Designing a minibinder for a Hymenobacter lipocalin-like protein

The target is a lipocalin-like domain-containing protein from Hymenobacter.

Target sequence: MKPTLLLRLAAIALLGACTKQDTPPDDRNLLIGKDWMRSGGTITSNGTVKDVYADLSPCDQDDFLRFEEADRLLYDEGLSRCNPATPQTLEGTWFLAEEGRLLNIDIGSGLRGERQITELTESRLSLSYTSAGKLYVLSFTRR

Starting binder sequence: QDDDDDFDDDDFALLRRYIRIYREEFGLSASEVDLADVYDFFSSGDYSDEARRLVLKFIALGLTPDQ

Folding the sequences together gives this model.
């Protein structure tokens, strides 16, 4: 039984190069300045999936989120409001955490959430979270 | 302190009221509330369609009341 050696590949190479990778992708740039319209939502519990977007009233289906600089968030009721007492636009805050994997949203009025970003492209945003053993998936499409 | 104003509340104030009714009915803390369960509660009784609409509106945004 002869152990053969060796070979350390440890080419410690080349240092300098490793640290300048600057950035995470620009999740902020993908989010900012777009109207993110509701486009879908599901709750999965015990393997059963329920579509909660289809059950929204039409006047709630046209709501959207808009992320702005300086961590400012707008929640807008869209073209129609089910309740005319509701402000057309509410101003809140947002920020990203966990290297862009988590989106924190607070639309004021005591409503907020920390959600995992499961898809973010130029035109699609999907969020997820778990509550009481149920998986919520929420989808938005840029307009 | 509680002024009984009859002025119309907006959707956010109404949602907080319905969540409070739900929490009081079941003796729950805020951290014990799951909006799908609240939706089922208001969908199964003689409550107005307003409560059901509001809870679903905020489920579909992924937002929950703070508190």
């Amino acid at each position: 039984m002869k152990p053969t050696l060796l070979l350390r590949l440890a080419a410690i190479a080349l240092l300098g190069a490793c640290t300048k990778q600057d950035t995470p992708p620009d999740d902020r740039n993908l989010l900012i300045g777009k109207d993110w319209m509701r486009s879908g939502g599901t709750i999965t519990s015990n393997g059963t999936v329920k579509d909660v977007y289809a059950d929204l009233s039409p006047c709630d289906q046209d709501d959207f989120l808009r992320f702005e600089e300086a961590d400012r968030l707008l929640y807008d009721e869209g073209l129609s409001r089910c309740n005319p007492a509701t402000p057309q636009t509410l101003e809140g805050t947002w920020f990203l955490a966990e290297e862009g994997r988590l989106l924190n949203i607070d639309i004021g009025s005591g409503l907020r959430g920390e959600r995992q970003i499961t898809e973010l492209t130029e035109s699609r945003l999907s969020l997820s979270y778990t509550s009481a053993g149920k998986l919520y998936v929420l989808s938005f499409t840029r307009r | 302190q509680d002024d009984d104003d009859d002025f119309d509340d907006d959707d956010f104030a109404l949602l907080r009221r319905y969540i409070r009714i739900y929490r009081e009915e079941f003796g729950l803390s805020a951290s014990e509330v799951d909006l799908a369960d609240v939706y089922d509660f208001f969908s199964s009784g003689d409550y107005s369609d307003e409560a059901r609409r509001l809870v679903l509106k905020f489920i579909a945004l992924g937002l929950t009341p703070d508190q």

All structures and binding effects here are model predictions, and experiments might show something different.

1. What do p.Asp11Phe and p.Leu56Asn do to the starting binder? The predicted effect is negative. In helix 1, Phe11 reaches target Pro87 and Leu90 and removes a charge near target Asp60 and Glu77, but forfeits hydrogen bonds to target Asn83 and Thr86. In helix 3, Asn56 trades some nonpolar contact for a hydrogen bond to the backbone of target Val52. Either trade could be costly.

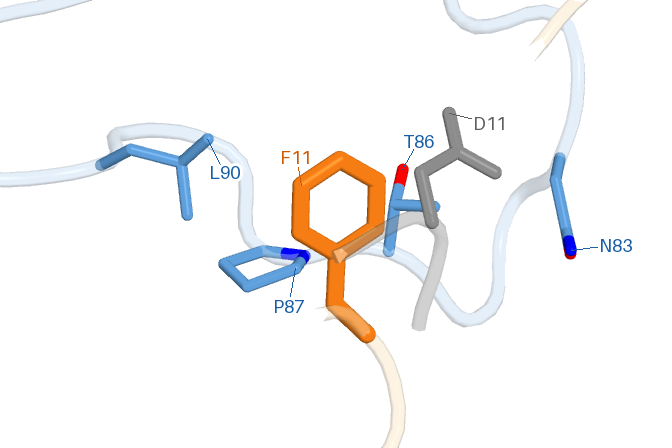
p.Asp11Phe near target Asn83, Thr86, Pro87 and Leu90, with the old side chain gray, the new one orange and target residues blue. These views use one predicted model apiece and draw its polar contacts as dashes; the discussion ignores those that don't recur across predictions.

2. How does p.Leu56Asn fare with p.Ile59Asp and p.Leu61Arg? This variant is expected to be a much weaker binder, and cannot be placed reliably on the target. All three mutations make helix 3 more polar where it met greasy surface, including target Val52, Ile43 and Phe140. Burying charges there is probably expensive.

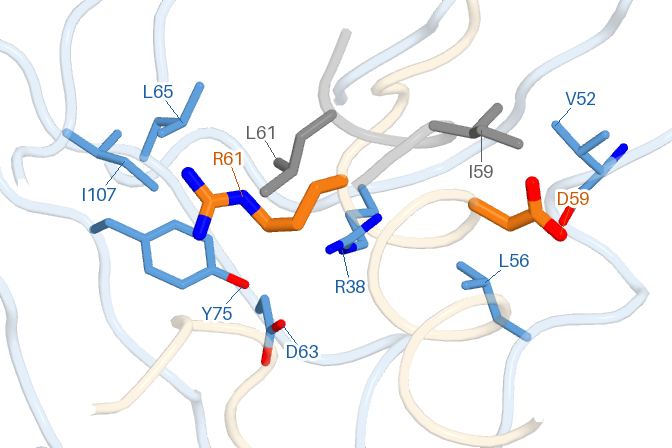
p.Leu61Arg and p.Ile59Asp laid onto the earlier design's pose, near target Arg38, Val52 and Tyr75.

3. What about p.Asp10Leu and p.Asp11Leu, at the start of helix 1? The pair is predicted to be harmful. Neither leucine keeps a lasting hold on the target loop around Asn83, Thr86 and Pro87. Leucine's side chain cannot hydrogen-bond, which may matter beside this partly polar loop.

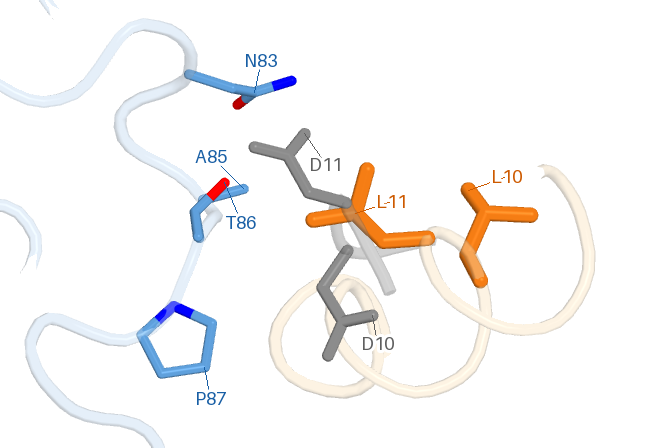
p.Asp11Leu and p.Asp10Leu beside target Asn83, Thr86 and Pro87.

4. What comes of p.Asp10Thr, p.Leu15Phe and p.Leu61Met? The variant scores above the start and becomes the best design so far. Thr10 keeps the aspartate's contacts, while Phe15 in helix 1 rests against target Leu111, which leucine only grazed. Met61 retains target Arg38, Tyr75 and Phe140 and adds Asp63 and Leu65. Fuller packing is a plausible reason, though no mutation is tested alone.

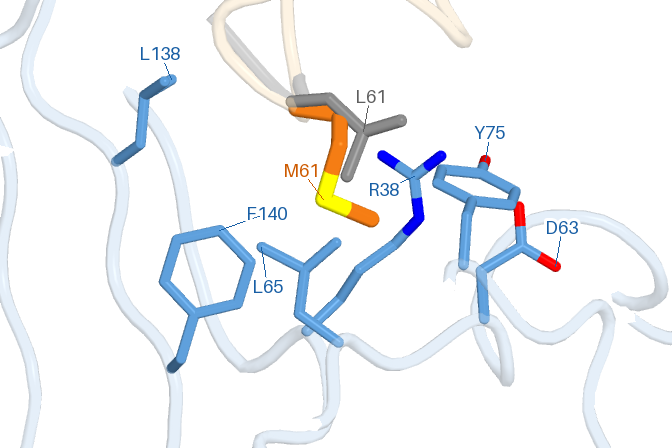
p.Leu61Met among target Arg38, Asp63, Leu65, Tyr75 and Phe140.

5. How do p.Val38Ala and p.Thr64Glu affect that design? They are predicted to be helpful, and both are carried forward. Binder residue 38, in helix 2, has no persistent target contact either way. In the loop after helix 3, Glu64 preserves the backbone hydrogen bond with target Arg112 and adds a salt bridge to target Arg115. That charge pairing is the more visible explanation.

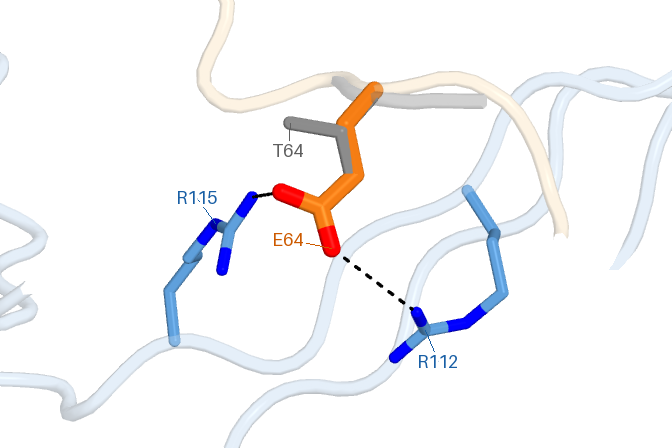
p.Thr64Glu beside target Arg112 and Arg115.

6. What happens with p.Asp11Ala, p.Arg16Glu and p.Leu63Arg? The predicted effect is strongly negative, with no dependable binding position. Ala11 cannot make the side-chain bond to target Asn83, and Glu16 reverses the charge of a helix 1 residue bonded to the backbone of target Ser109. Arg63 replaces a loop leucine nestled among target Tyr75, Ile105, Ile107 and Leu111, probably a poor home for a charge.

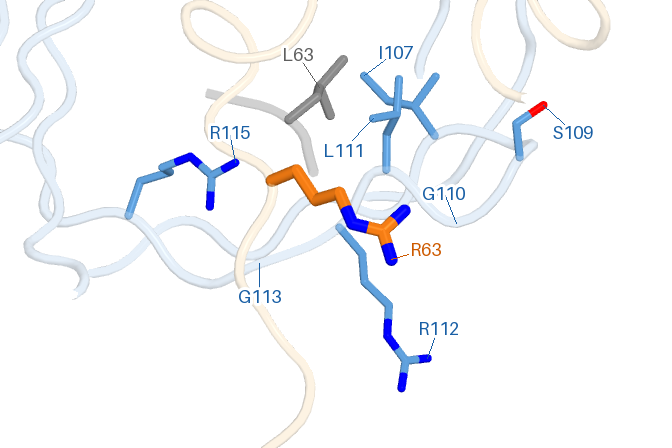
p.Leu63Arg near target Ile107, Leu111, Arg112 and Arg115.

7. What is the effect of p.Thr10Tyr with p.Arg16Ala? The variant scores far below the best design so far. Bulky Tyr10 meets target Ala85 instead of Thr86 and Pro87, and binder Asp9 loses its backbone bond to target Asn83. Ala16 gives up arginine's contacts with target Ser109, Gly110 and Leu111. Helix 1 seems loosened in both places.

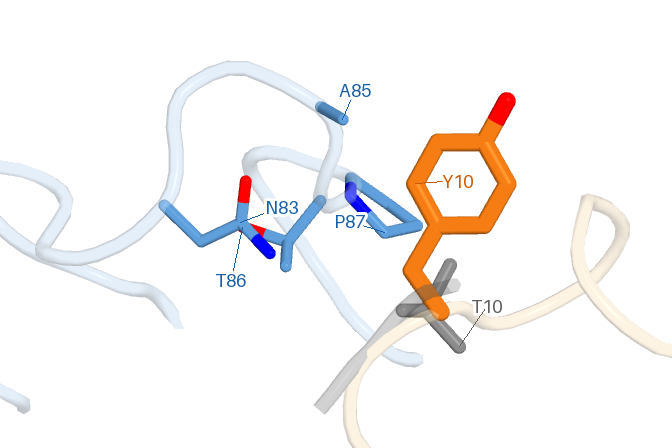
p.Thr10Tyr near target Ala85, Thr86 and Pro87.

8. How does the binder respond to p.Phe15His, p.Arg53His and p.Pro65Ile? It is expected to bind much more weakly. His15 only brushes target Leu111, although Ile65 in the final loop still touches it. In helix 3, shorter and mostly neutral His53 loses arginine's salt bridge to target Asp60 and its contact with Cys82. The histidines are the likelier causes.

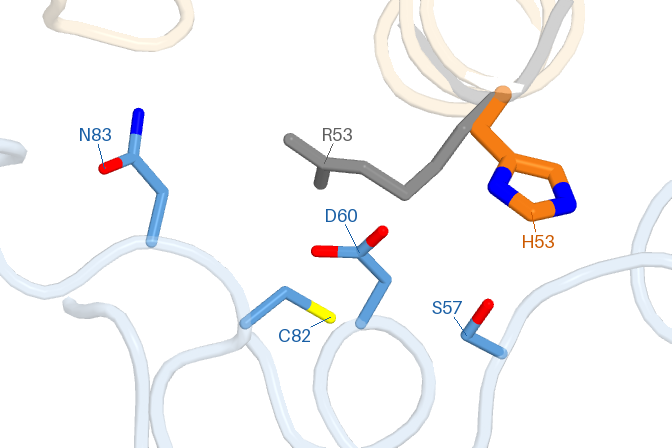
p.Arg53His near target Ser57, Asp60 and Cys82.

9. Where do p.Thr10Leu and p.Leu56Tyr lead? They are predicted to be very harmful, leaving the binding position uncertain. Thr10 lay against target Thr86 and Pro87, and binder Leu56 against target Val52, Asp55 and Leu56. Tyrosine may be too bulky for the latter site, but leucine at position 10 also appears in an earlier setback.

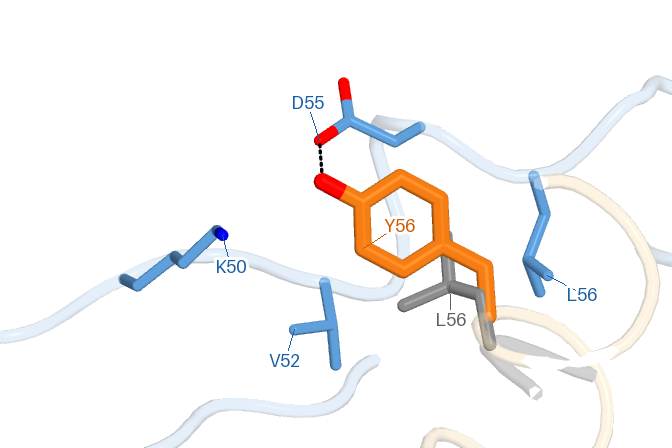
p.Leu56Tyr near target Val52, Asp55 and Leu56.

10. What follows from p.Ile59Phe, p.Leu63Trp and p.Glu64Asp? The predicted effect is large and negative. Phe59 leaves target Val52 and Tyr136, Trp63 keeps only target Leu111 among leucine's partners, and Asp64 loses the bonds to target Arg112 and Arg115. The rings apparently do not fit where smaller branched chains did.

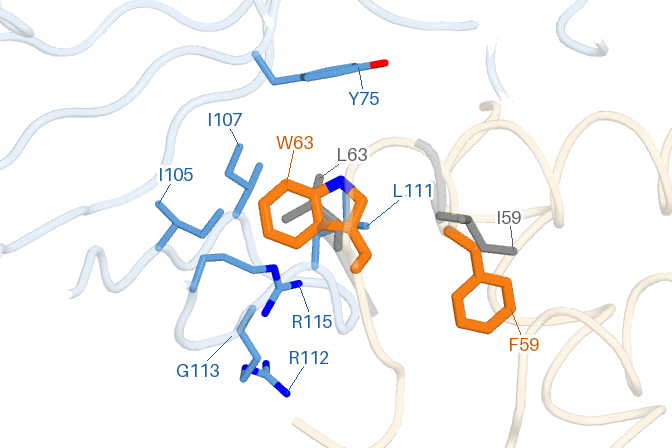
p.Leu63Trp and p.Ile59Phe, with target Tyr75, Ile105, Ile107 and Leu111.

11. What do p.Glu32Asp, p.Met61Leu and p.Glu64Pro change? This variant scores well below the best design so far. Binder loop residue 32 has no regular target partner before or after. Leu61 falls back to target Arg38 and Tyr75. Pro64 has neither a charge for target Arg115 nor a backbone NH to donate, and the bond with target Arg112 disappears, probably loosening this loop.

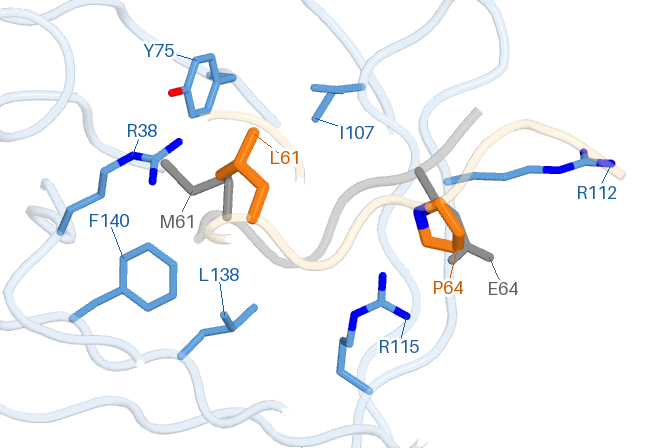
p.Met61Leu and p.Glu64Pro near target Arg38, Tyr75, Arg112 and Arg115.

12. How about p.Phe12Leu, p.Asp34Glu and p.Ala60Ser? A much weaker binder is expected. In helix 1, Phe12 spanned a broad patch including target Tyr75, Leu90 and Ile107, whereas Leu12 holds only target Leu111. Glu34, in the loop before helix 2, keeps its hydrogen bonds but loses the salt bridge to target Lys134. Ser60 in helix 3 gains a hydrogen bond to target Arg38. These contacts do not show which mutation matters most.

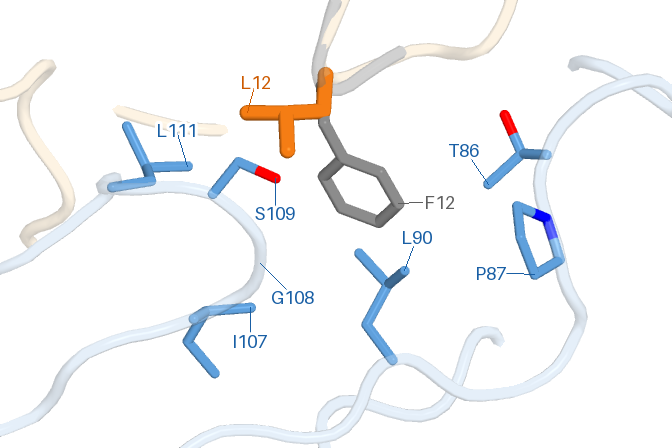
p.Phe12Leu near target Leu90, Ile107 and Leu111.

13. What results from p.Leu14Ile, p.Lys57Phe and p.Glu64Ala? The set is predicted to be very harmful, and no trustworthy complex emerges. Leu14 in helix 1 hardly met the target. Lys57 in helix 3, however, formed salt bridges with target Asp60, Asp63 and Glu77, which phenylalanine cannot replace. Ala64 also removes the charge facing target Arg115, so lost electrostatic attraction is a likely cause.

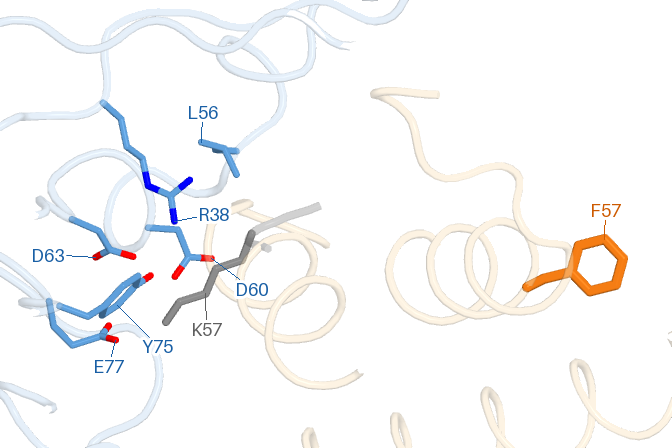
p.Lys57Phe laid onto the earlier design's pose, near target Asp60, Asp63 and Glu77.

14. How do p.Asp11Glu, p.Phe58Trp and p.Glu64Asp perform? They score far below the best design so far. Glu11 remains near negatively charged target Glu77 but loses the bonds to target Asn83 and Thr86. Trp58 in helix 3 adds contact with target Tyr75 and Leu90, while Asp64 loses both arginine partners. The acids' lengths seem to matter as well as their charge.

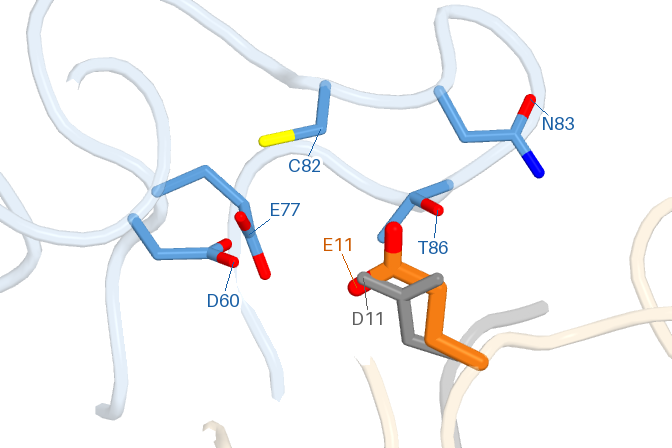
p.Asp11Glu near target Glu77, Asn83 and Thr86.

15. And p.Phe58Leu with p.Glu64Asp? The predicted effect is strongly negative. Leu58 only skims target Leu111, which phenylalanine leaned on. Asp64 keeps the backbone bond with target Arg112 this time, but again makes no salt bridge to target Arg115, suggesting that it is too short.

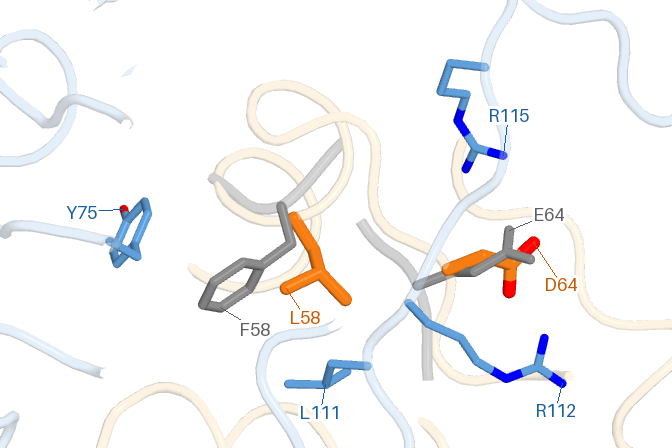
p.Glu64Asp and p.Phe58Leu near target Leu111, Arg112 and Arg115.

16. What happens with p.Asp34Thr and p.Glu64Met? The variant is expected to be a weaker binder. Thr34 loses the hydrogen bonds to target Ser131 and Tyr136 and the salt bridge to Lys134. Met64 keeps its backbone bond but cannot pair with target Arg115. New contacts elsewhere, such as binder Phe58 with target Ile107, apparently do not compensate.

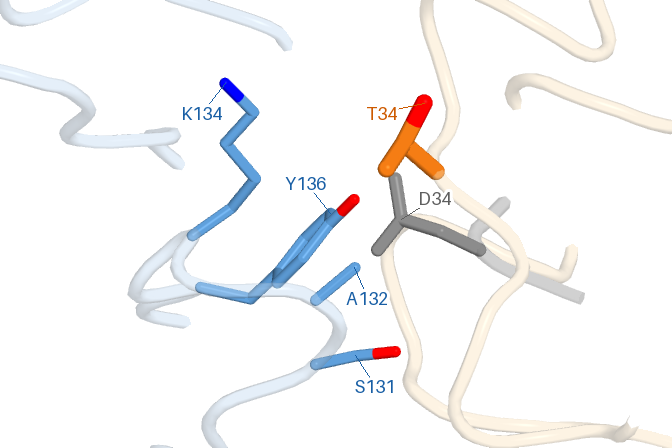
p.Asp34Thr near target Ser131, Lys134 and Tyr136.

17. What do p.Asp9Pro, p.Phe12Pro and p.Ile59Leu bring? They are predicted to be helpful, and all are carried forward. Pro9 keeps the backbone bond to target Asn83 and adds contact with Ala85. Pro12 touches less than phenylalanine did, retaining target Leu90, Ser109 and Leu111, and Leu59 keeps only target Val52. The contacts do not readily explain the gain. The prolines may stiffen the start of helix 1, which leucine at position 12 would not do.

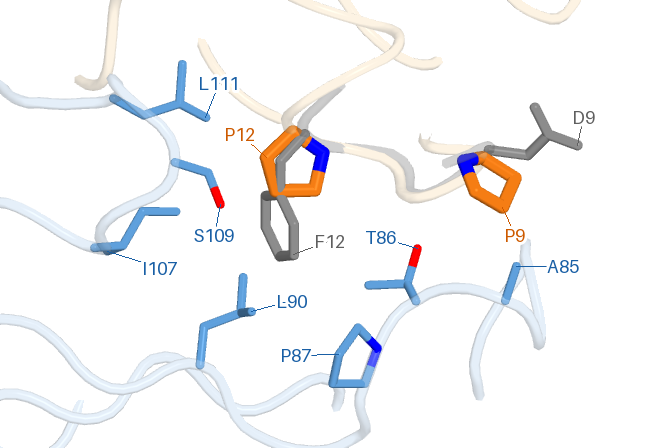
p.Phe12Pro and p.Asp9Pro near target Ala85, Leu90, Ser109 and Leu111.

18. What about p.Phe58Tyr with p.Asp66Gln? The pair is predicted to be harmless but no improvement, and is not kept. Tyr58 still rests on target Leu111. In the final loop, Gln66 retains the backbone bond with target Gly110 and the contact with Arg112, suggesting that a charge is dispensable here.

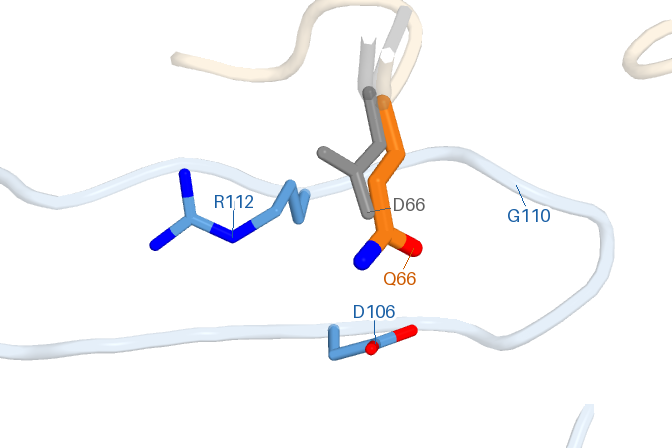
p.Asp66Gln beside target Gly110 and Arg112.

The best design overall is variant 17, which combines its own mutations with those of variants 4 and 5. It is expected to be a much stronger binder than the start, with a confidently modelled interface.

Final binder sequence: QDDDDDFDPTDPALFRRYIRIYREEFGLSASEVDLADAYDFFSSGDYSDEARRLVLKFLAMGLEPDQ

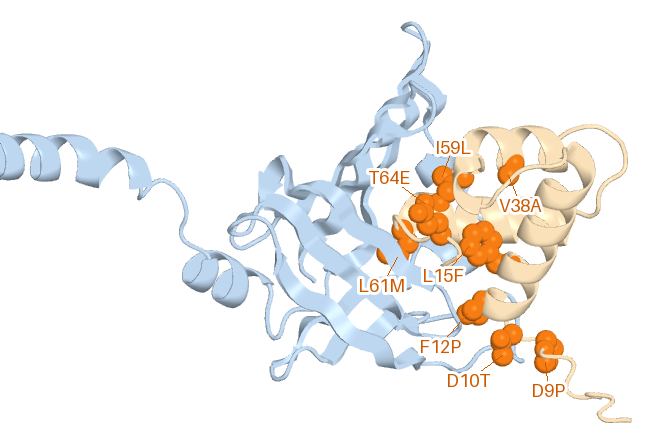
The final complex, with the target pale blue, the binder pale orange and side chains that differ from the start as orange spheres.

So what does this target want from a binder? Most mutations come in groups, so individual preferences are inferences. The predictions favor medium-sized nonpolar side chains in and just after helix 3: leucine at 56, leucine or isoleucine at 59, methionine at 61 and leucine at 63. Against target Leu111, they favor phenylalanine at 15 and phenylalanine or tyrosine at 58.

Around that core, they favor matched charges: binder Arg53 and Lys57 facing the acidic patch around target Asp60, binder Asp34 facing target Lys134, and binder Glu64 reaching target Arg115. Around helix 1, they favor prolines at 9 and 12, a small threonine at 10, Arg16, and the hydrogen-bonding Asp11 despite its acidic target neighbors.

The predictions argue against charges or bulky rings at the nonpolar positions 56, 59 and 63, arginine at 61, swapping aspartate and glutamate at 11, 34 or 64, and disrupting the final loop's backbone bond with target Arg112.